# Editing an antibody against a DUF1904 family protein

The target, a DUF1904 family protein from a Chloroflexota bacterium: MIFVDYLGSADRLAQVREVVKREVAASLRVPAQQVAVRRVVTEDGGDEIELWIELSTDEQLYRLGRQLAQRISAGLRPEGSGPNVWVMYRVVPLSHAFLNGDPRGRGTASLE

The starting antibody Fv: VH: QVQLVQSGAEVKKPGASVKVSCKASGYGATERTIHWVRQAPGQGLEYMGWIRLLEGYTNYAQKFQGRVTMTRDTSISTVYMEVRRLRSDDTAVYYCATEHFGLDVWGQGTLVTVSS VL: DIVMTQSPSSLSASVGDRVTITCRASQNIFDELHWYQHEPGKAPKLLIYAADKLEGGVTSRFSGSGSGTDFTLTISTLQPEDFATYYCLQSYEQLFTFGGGTKVDIK

Predicted starting complex, target first:
């Protein structure tokens, strides 16, 4: 599961979820069902679209960060029109993320 | 500094299948996408598809759908590419390659010859 | 699929010439285009990645330019070791596409 936090208006959530799931899944080569887009409500929220996208390595960030941000912006701002889109990344190695107490990167011991 | 080492050359008859291995080693190898590319004699480079070594997800170019299967064995950091129902025009050098910026690291190539 | 149209398909040139090779994508691929040098019997060698970035260990005689749909590889001063076939590759879609290749022959 790849987590994406969306900070912005509720009425854009469906559009944002569709574009972000499509582009993140394509760039990271995972099924779209592995991308979870969740709206985070803040008391001081503005009208901009703010996205925080989980990556698992610095290599992914270096290789994919700019192009993924471009693809998402293009999908959310057709013809360059609409609110500003911020794309930020969090790098969380699979071995540092835990599901029910197990590291997500513990698929096989041979991966070492 | 990923390295890719492929299995040796193969000679097959039409209608058989071939399975080429590609062992990935080095830092970050298991988190890479492994792509397969072939070149038939006198022809250009032809893209076949990719496999994720860690998760096992695959995607095949249209031409190879239904005839190509890619699998992996994570315990030995190895991917396999199998072509079924071989024809003489499947004679080619088959390459595996990793994706970092484009296909930057390549295996040495595996010649597959399909002859009657 | 994204079609990559590469031209010319072949050219003849002399040592010291400036050579340009073009590649056109059937749709916008931003800067997700890469250039390869290939000699028969060897694996392809990455020269330029992301349209204009020189791969480590590659001579600065090679340069790339372009974005969107139109891309160019330039060899500023052709050397004997540069006679090979050159390919562009798009990585914008999940399934990549090579151009048809440009064979650079000695004149």
């Amino acid at each position: 599961m790849i987590f994406v936090d969306y900070l912005g208006s509720a009425d854009r959530l469906a559009q944002v979820r569709e574009v972000v799931k499509r582009e993140v899944a394509a760039s990271l080569r995972v099924p779209a069902q592995q991308v979870a887009v969740r709206r985070v409500v803040t008391e001081d929220g503005g009208d901009e679209i703010e996205l925080w996208i989980e990556l698992s390595t610095d290599e992914q960030l270096y290789r994919l960060g700019r192009q993924l941000a471009q693809r998402i912006s293009a999908g959310l701002r057709p013809e360059g029109s609409g609110p500003n889109v911020w794309v930020m990344y969090r790098v969380v190695p699979l071995s540092h993320a835990f599901l029910n107490g197990d590291p997500r990167g513990r698929g096989t011991a041979s991966l070492e | 500094q990923v390295q890719l080492v492929q299995s040796g050359a193969e000679v097959k008859k039409p209608g058989a299948s071939v399975k080429v291995s590609c062992k990935a080693s080095g830092y970050g190898a298991t988190e890479r996408t492994i792509h397969w590319v072939r070149q038939a004699p006198g022809q250009g480079l032809e893209y076949m598809g990719w496999i994720r070594l860690l998760e096992g997800y695959t995607n095949y170019a249209q031409k190879f759908q239904g005839r190509v299967t890619m699998t992996r064995d994570t315990s030995i950091s190895t991917v396999y590419m199998e072509v079924r129902r071989l024809r003489s025009d499947d004679t080619a050098v088959y390459y595996c390659a990793t994706e970092h910026f484009g296909l930057d690291v390549w295996g040495q190539g595996t010649l597959v010859t399909v002859s009657s | 699929d994204i079609v990559m149209t590469q031209s010319p398909s072949s050219l003849s040139a002399s040592v010291g010439d400036r050579v340009t090779i073009t590649c056109r994508a059937s749709q916008n691929i931003f800067d997700e285009l890469h250039w390869y040098q290939h000699e028969p019997g060897k694996a392809p060698k990455l020269l330029i990645y992301a349209a204009d970035k020189l791969e480590g260990g590659v001579t600065s005689r090679f340069s790339g330019s372009g974005s969107g749909t139109d891309f160019t590889l330039t060899i500023s001063t052709l050397q004997p070791e540069d006679f090979a076939t050159y390919y562009c590759l798009q990585s914008y879609e999940q399934l990549f596409t090579f151009g048809g290749g440009t064979k650079v022959d000695i004149k």

The site spans target helices and loops. At the start, the heavy chain meets the target's Arg29–Pro31 loop and Glu59–Arg63 stretch, while the light chain reaches Ala26, Arg66, Gln67 and Arg71. Antibody residues are marked heavy or light, and numbering runs sequentially along each chain.

All structures, and all verdicts on whether an edit helps, hurts or changes nothing, come from computation rather than measurement. Each variant is built on the best design so far and compared with it.

## Heavy Y57M

Heavy Tyr57, in CDR-H2, lies against target Val30 and Pro31. Can methionine do the same job?

Prediction: The variant is expected to be a much weaker binder, with no reliable pose. A flat ring probably covers this nonpolar patch better than a flexible chain.

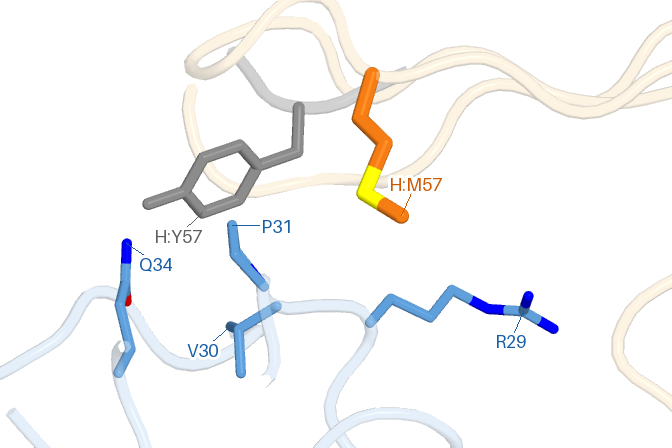
Heavy Y57M near target Val30 and Pro31, with the old side chain gray, the new one orange and target residues blue. Dashes in these pictures mark polar contacts in a single prediction; a bond that most other predictions lack is treated as absent in the text.

## Light F30I and S91D

Light Phe30 in CDR-L1 grazes target Gln70, and light Ser91 in CDR-L3 grazes target Arg71. What happens with isoleucine and aspartate in their places?

Prediction: The pair is expected to reduce affinity. The model cannot place the antibody confidently, and either edit could be responsible.

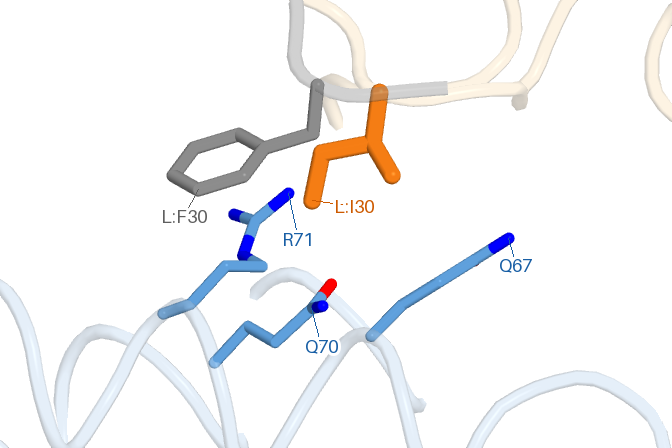
Light F30I beside target Gln67, Gln70 and Arg71.

## Heavy E31N and light Y92D

Heavy Glu31, in CDR-H1, just brushes target Thr57. Light Tyr92, in CDR-L3, rests against target Arg71, with a backbone hydrogen bond between them. How do asparagine and aspartate fare here?

Prediction: Binding is predicted to be far worse, and no dependable pose emerges. Losing the tyrosine ring may matter, but the edits are not separated.

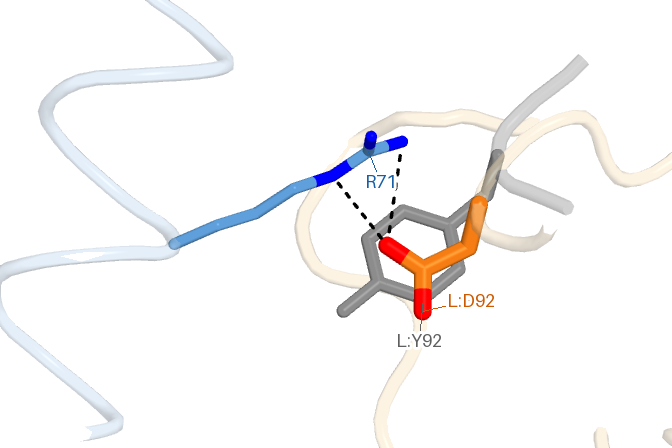
Light Y92D beside target Arg71.

## Heavy H100N

Heavy His100, in CDR-H3, touches target Glu59 and Arg63 and shares a backbone hydrogen bond with the latter. Will asparagine serve?

Prediction: By the model, this variant is less likely to bind. Its pose is uncertain, so the contacts offer no explanation.

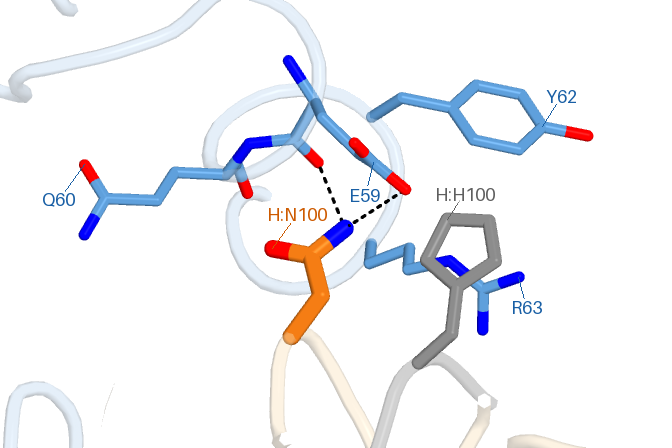
Heavy H100N near target Glu59, Tyr62 and Arg63.

## Heavy F101S

Heavy Phe101, also in CDR-H3, sits against target Tyr62 and Arg63. What does a small, polar serine do?

Prediction: A weaker binder is expected, without a trustworthy pose. Serine probably gives up the ring's contacts while being too short to make others.

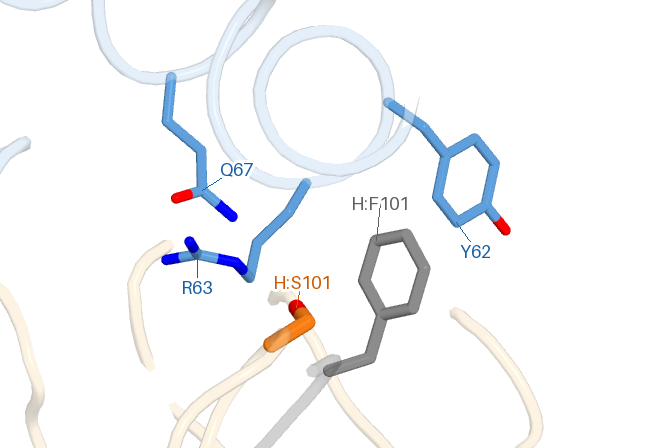
Heavy F101S near target Tyr62 and Arg63.

## Heavy T30A

Heavy Thr30, in CDR-H1, has no lasting contact with the target. Does trimming it to alanine matter?

Prediction: Expected affinity is about the same. Alanine makes no steady contact either, which likely explains the indifference. The edit is not kept.

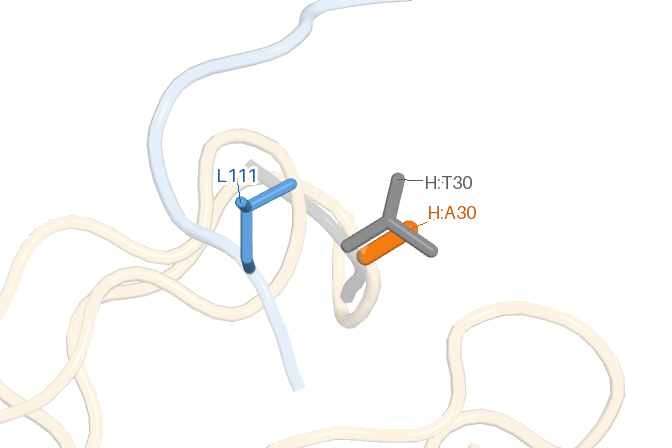
Heavy T30A, shown with target Leu111.

## Heavy W50Q and light Y92E

Heavy Trp50, in CDR-H2, leans on target Arg29, as light Tyr92 does on target Arg71. Can glutamine and glutamate replace these rings?

Prediction: The pair is expected to reduce affinity sharply, leaving no confident placement. Aromatic faces suit arginine's flat, charged end, so either loss could be costly.

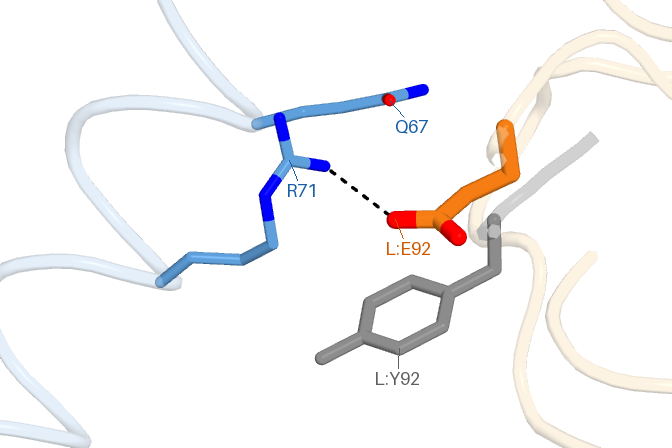
Light Y92E near target Gln67 and Arg71.

## Light Y92Q

Here light Tyr92, the partner of target Arg71, changes alone. Is neutral, polar glutamine enough?

Prediction: The variant is predicted to bind worse, and its pose is unresolved. Glutamine can form hydrogen bonds but presumably lacks the broad face this arginine favors.

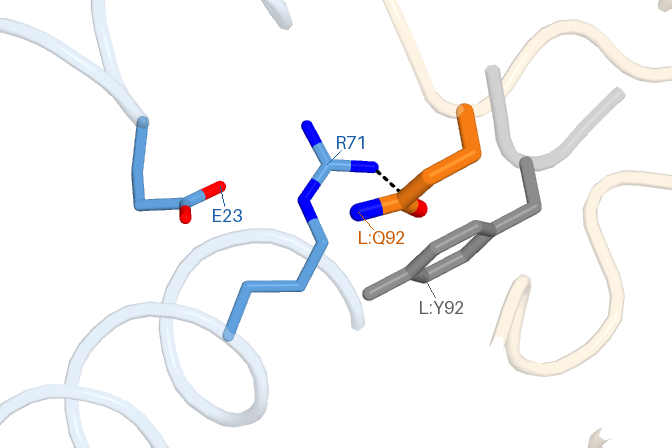
Light Y92Q near target Glu23 and Arg71.

## Heavy H100K

Heavy His100 lies against target Glu59 and Arg63. How does a long, positive lysine fit between an acid and a base?

Prediction: Modelled binding is essentially unchanged. Lysine still touches Arg63, though the Glu59 contact and backbone hydrogen bond disappear, suggesting that the histidine ring is replaceable. The starting design remains the best so far.

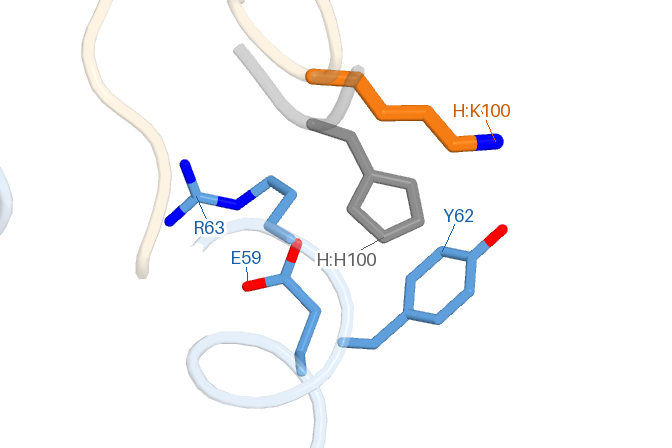
Heavy H100K near target Glu59, Tyr62 and Arg63.

## Light Y92I

Light Tyr92 offers target Arg71 a largely nonpolar surface. Can isoleucine supply that?

Prediction: The model rates this variant less likely to bind and finds no convincing pose. Together with the glutamine result, this suggests that the ring matters beyond simple polarity or greasiness.

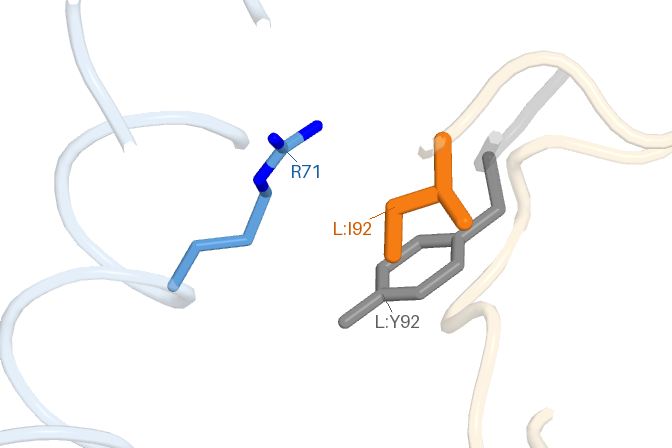
Light Y92I beside target Arg71.

## Heavy H100N and light E32Y

Heavy His100 contacts target Glu59 and Arg63. Light Glu32, in CDR-L1, touches target Gln67 and forms a salt bridge with Arg71. What do asparagine and tyrosine do together?

Prediction: Affinity is expected to fall, with the pose in doubt. Heavy H100N is unfavorable alone, so this says little about the tyrosine.

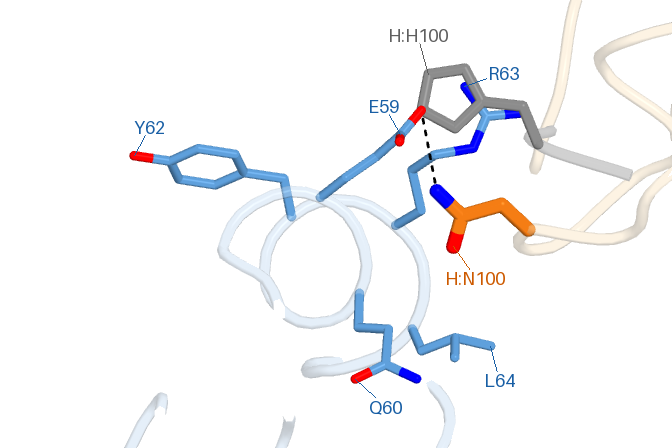
Heavy H100N near target Glu59, Gln60 and Arg63.

## Heavy F101E

The ring of heavy Phe101 meets target Tyr62 and Arg63. What if it becomes a negatively charged glutamate?

Prediction: The variant is expected to bind about as well, and is not kept. The pose shifts, and glutamate forms a salt bridge with target Arg66 and touches Gln67. Heavy Arg32 pairs with target Glu59 but nears the like-charged Arg63, while heavy His100 loses its Glu59 contact and backbone hydrogen bond. Gains and losses appear to cancel.

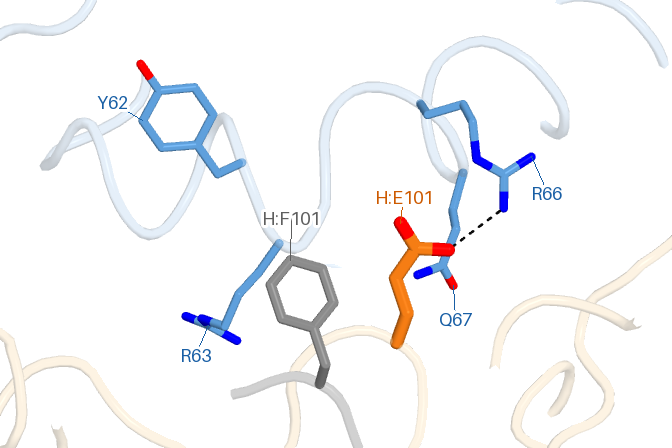
Heavy F101E among target Tyr62, Arg63, Arg66 and Gln67.

## Heavy G28T and T33P

In CDR-H1, heavy Gly28 has no stable target contact, and heavy Thr33 touches target Arg29. What follows from threonine and proline, both more restrictive for the backbone?

Prediction: The pair is expected to enhance affinity, giving a new best design so far. Heavy Thr28 makes no steady contact, and heavy Pro33 still meets Arg29. In a shifted pose, heavy Arg52 hydrogen-bonds to the target Leu28 backbone and touches Val30, although heavy Glu31 approaches the like-charged target Glu59. A firmer loop may help, but neither edit can be credited alone.

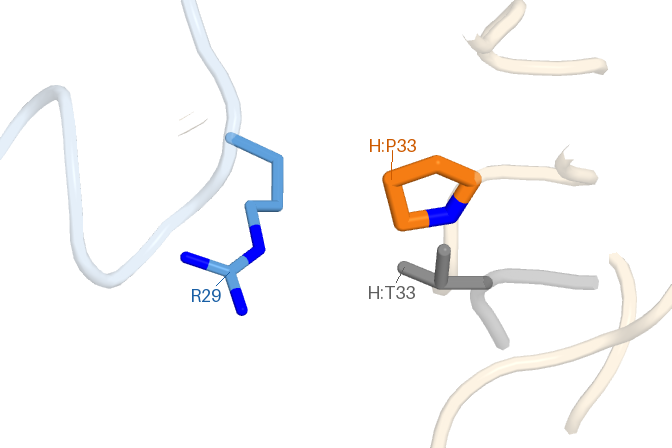
Heavy T33P beside target Arg29.

## Light E32L

Light Glu32 touches target Gln67 and pairs with the charge of Arg71. What comes of trading that salt bridge for leucine?

Prediction: The variant is expected to be a stronger binder, and the edit is carried forward. Leucine keeps the Gln67 contact, and light Glu93 gains a backbone hydrogen bond with target Arg29. Perhaps the salt bridge does not repay the cost of drawing an acid out of water.

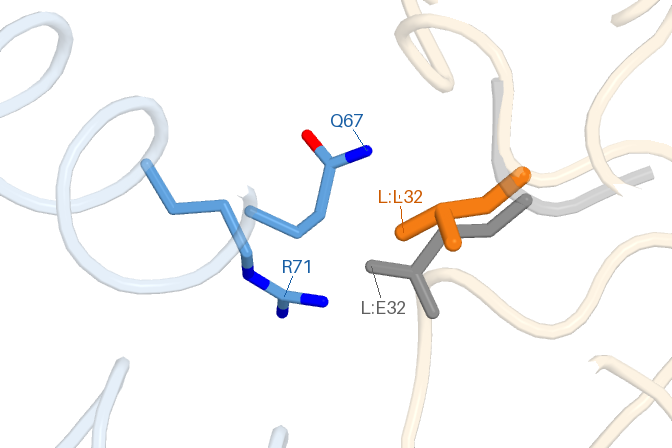
Light E32L near target Gln67 and Arg71.

## Light F96L

Light Phe96, in CDR-L3, presses against target Arg29. How does a smaller leucine compare?

Prediction: Binding is predicted to be better, so this edit stays too. Leucine only skims Arg29. Light Tyr92 gains a hydrogen bond to target Glu23, while light Asp31 loses its salt bridge with target Arg66. Less bulk may let the loop settle more comfortably.

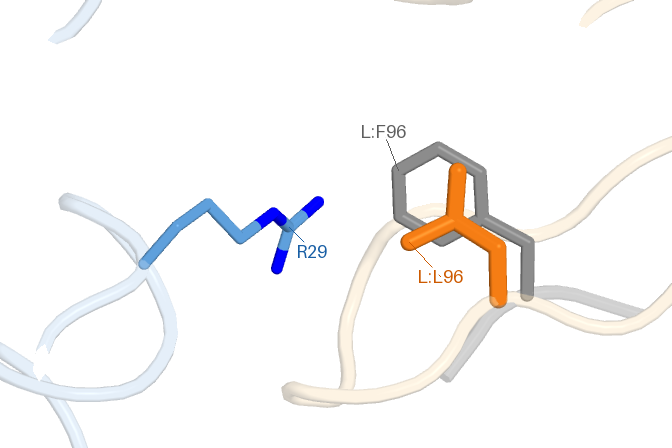
Light F96L beside target Arg29.

## Light L32D

Light Leu32 now rests against both target Gln67 and Arg71. What about aspartate, a shorter acid than the original glutamate?

Prediction: The edit is expected to reduce affinity, so leucine stays. Aspartate touches and hydrogen-bonds to Gln67 and forms a salt bridge with Arg71, but light Tyr92 loses its bond to target Glu23. With both acids trailing leucine, nonpolar contact seems worth more here than charge pairing.

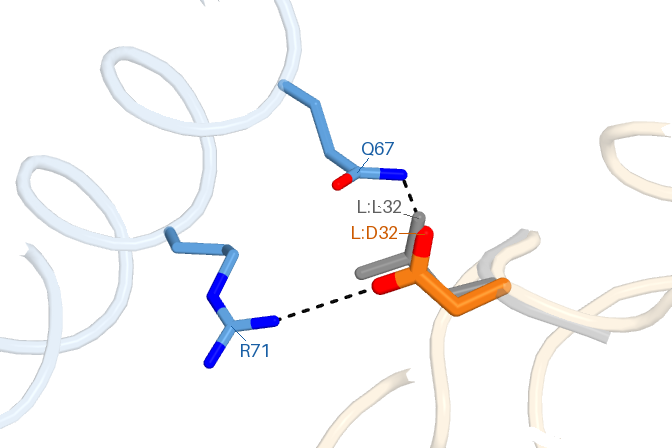
Light L32D near target Gln67 and Arg71.

## Heavy L53P and H100G

Heavy Leu53, in CDR-H2, makes no persistent target contact. Heavy His100 now hydrogen-bonds to target Glu59, alongside its contact and backbone bond with Arg63. What do proline and glycine change?

Prediction: Computed binding stays about level, and neither edit is kept. Proline has no steady contact, and glycine retains only the backbone bond. Target Arg29 gains contact with heavy Arg52 and a backbone hydrogen bond with light Gln94, possibly compensating.

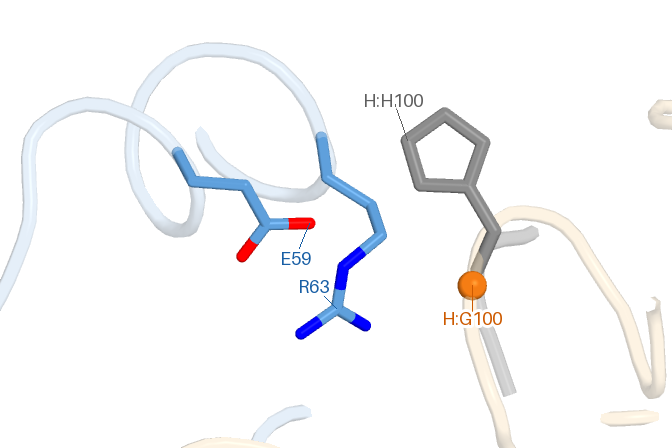
Heavy H100G near target Glu59 and Arg63.

## What this target wants

The best design overall carries heavy G28T and T33P with light E32L and F96L. It is predicted to bind far better than the start, with moderate confidence in the modelled interface.

Its sequence: VH: QVQLVQSGAEVKKPGASVKVSCKASGYTATERPIHWVRQAPGQGLEYMGWIRLLEGYTNYAQKFQGRVTMTRDTSISTVYMEVRRLRSDDTAVYYCATEHFGLDVWGQGTLVTVSS VL: DIVMTQSPSSLSASVGDRVTITCRASQNIFDLLHWYQHEPGKAPKLLIYAADKLEGGVTSRFSGSGSGTDFTLTISTLQPEDFATYYCLQSYEQLLTFGGGTKVDIK

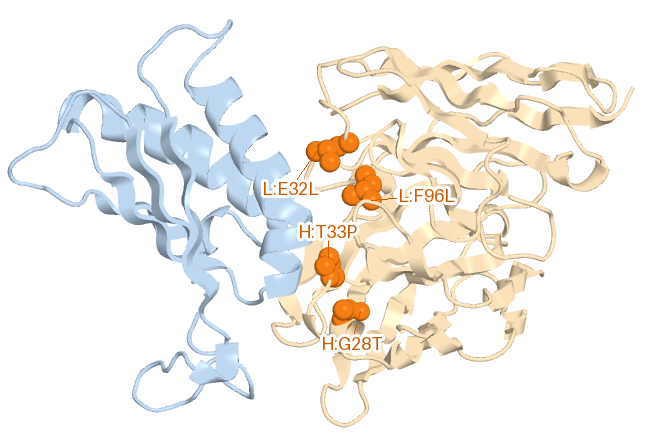
The final complex, with the target pale blue, the antibody pale orange and side chains that differ from the start as orange spheres.

The predictions favor surrounding target Arg29 with heavy Pro33 and Trp50, a salt bridge from heavy Glu99, and backbone hydrogen bonds involving light Ser91 and Glu93. Nearby, leucine is preferred to phenylalanine at light 96. The benefit of heavy Pro33 is seen only together with heavy Thr28.

They also favor aromatic rings at heavy 57, over target Val30 and Pro31, and at light 92, against target Arg71. Light 32 does best with nonpolar leucine against target Gln67 and Arg71.

Near target Arg63 there is more latitude. Heavy 100 accepts histidine, lysine or, alongside heavy L53P, glycine, but asparagine fares worse. Heavy 101 accepts phenylalanine or glutamate, but serine fares worse.

Above all, the predictions argue against giving up either tyrosine, or assuming that a target arginine calls for an acid: at light 32, both salt-bridging residues trail leucine.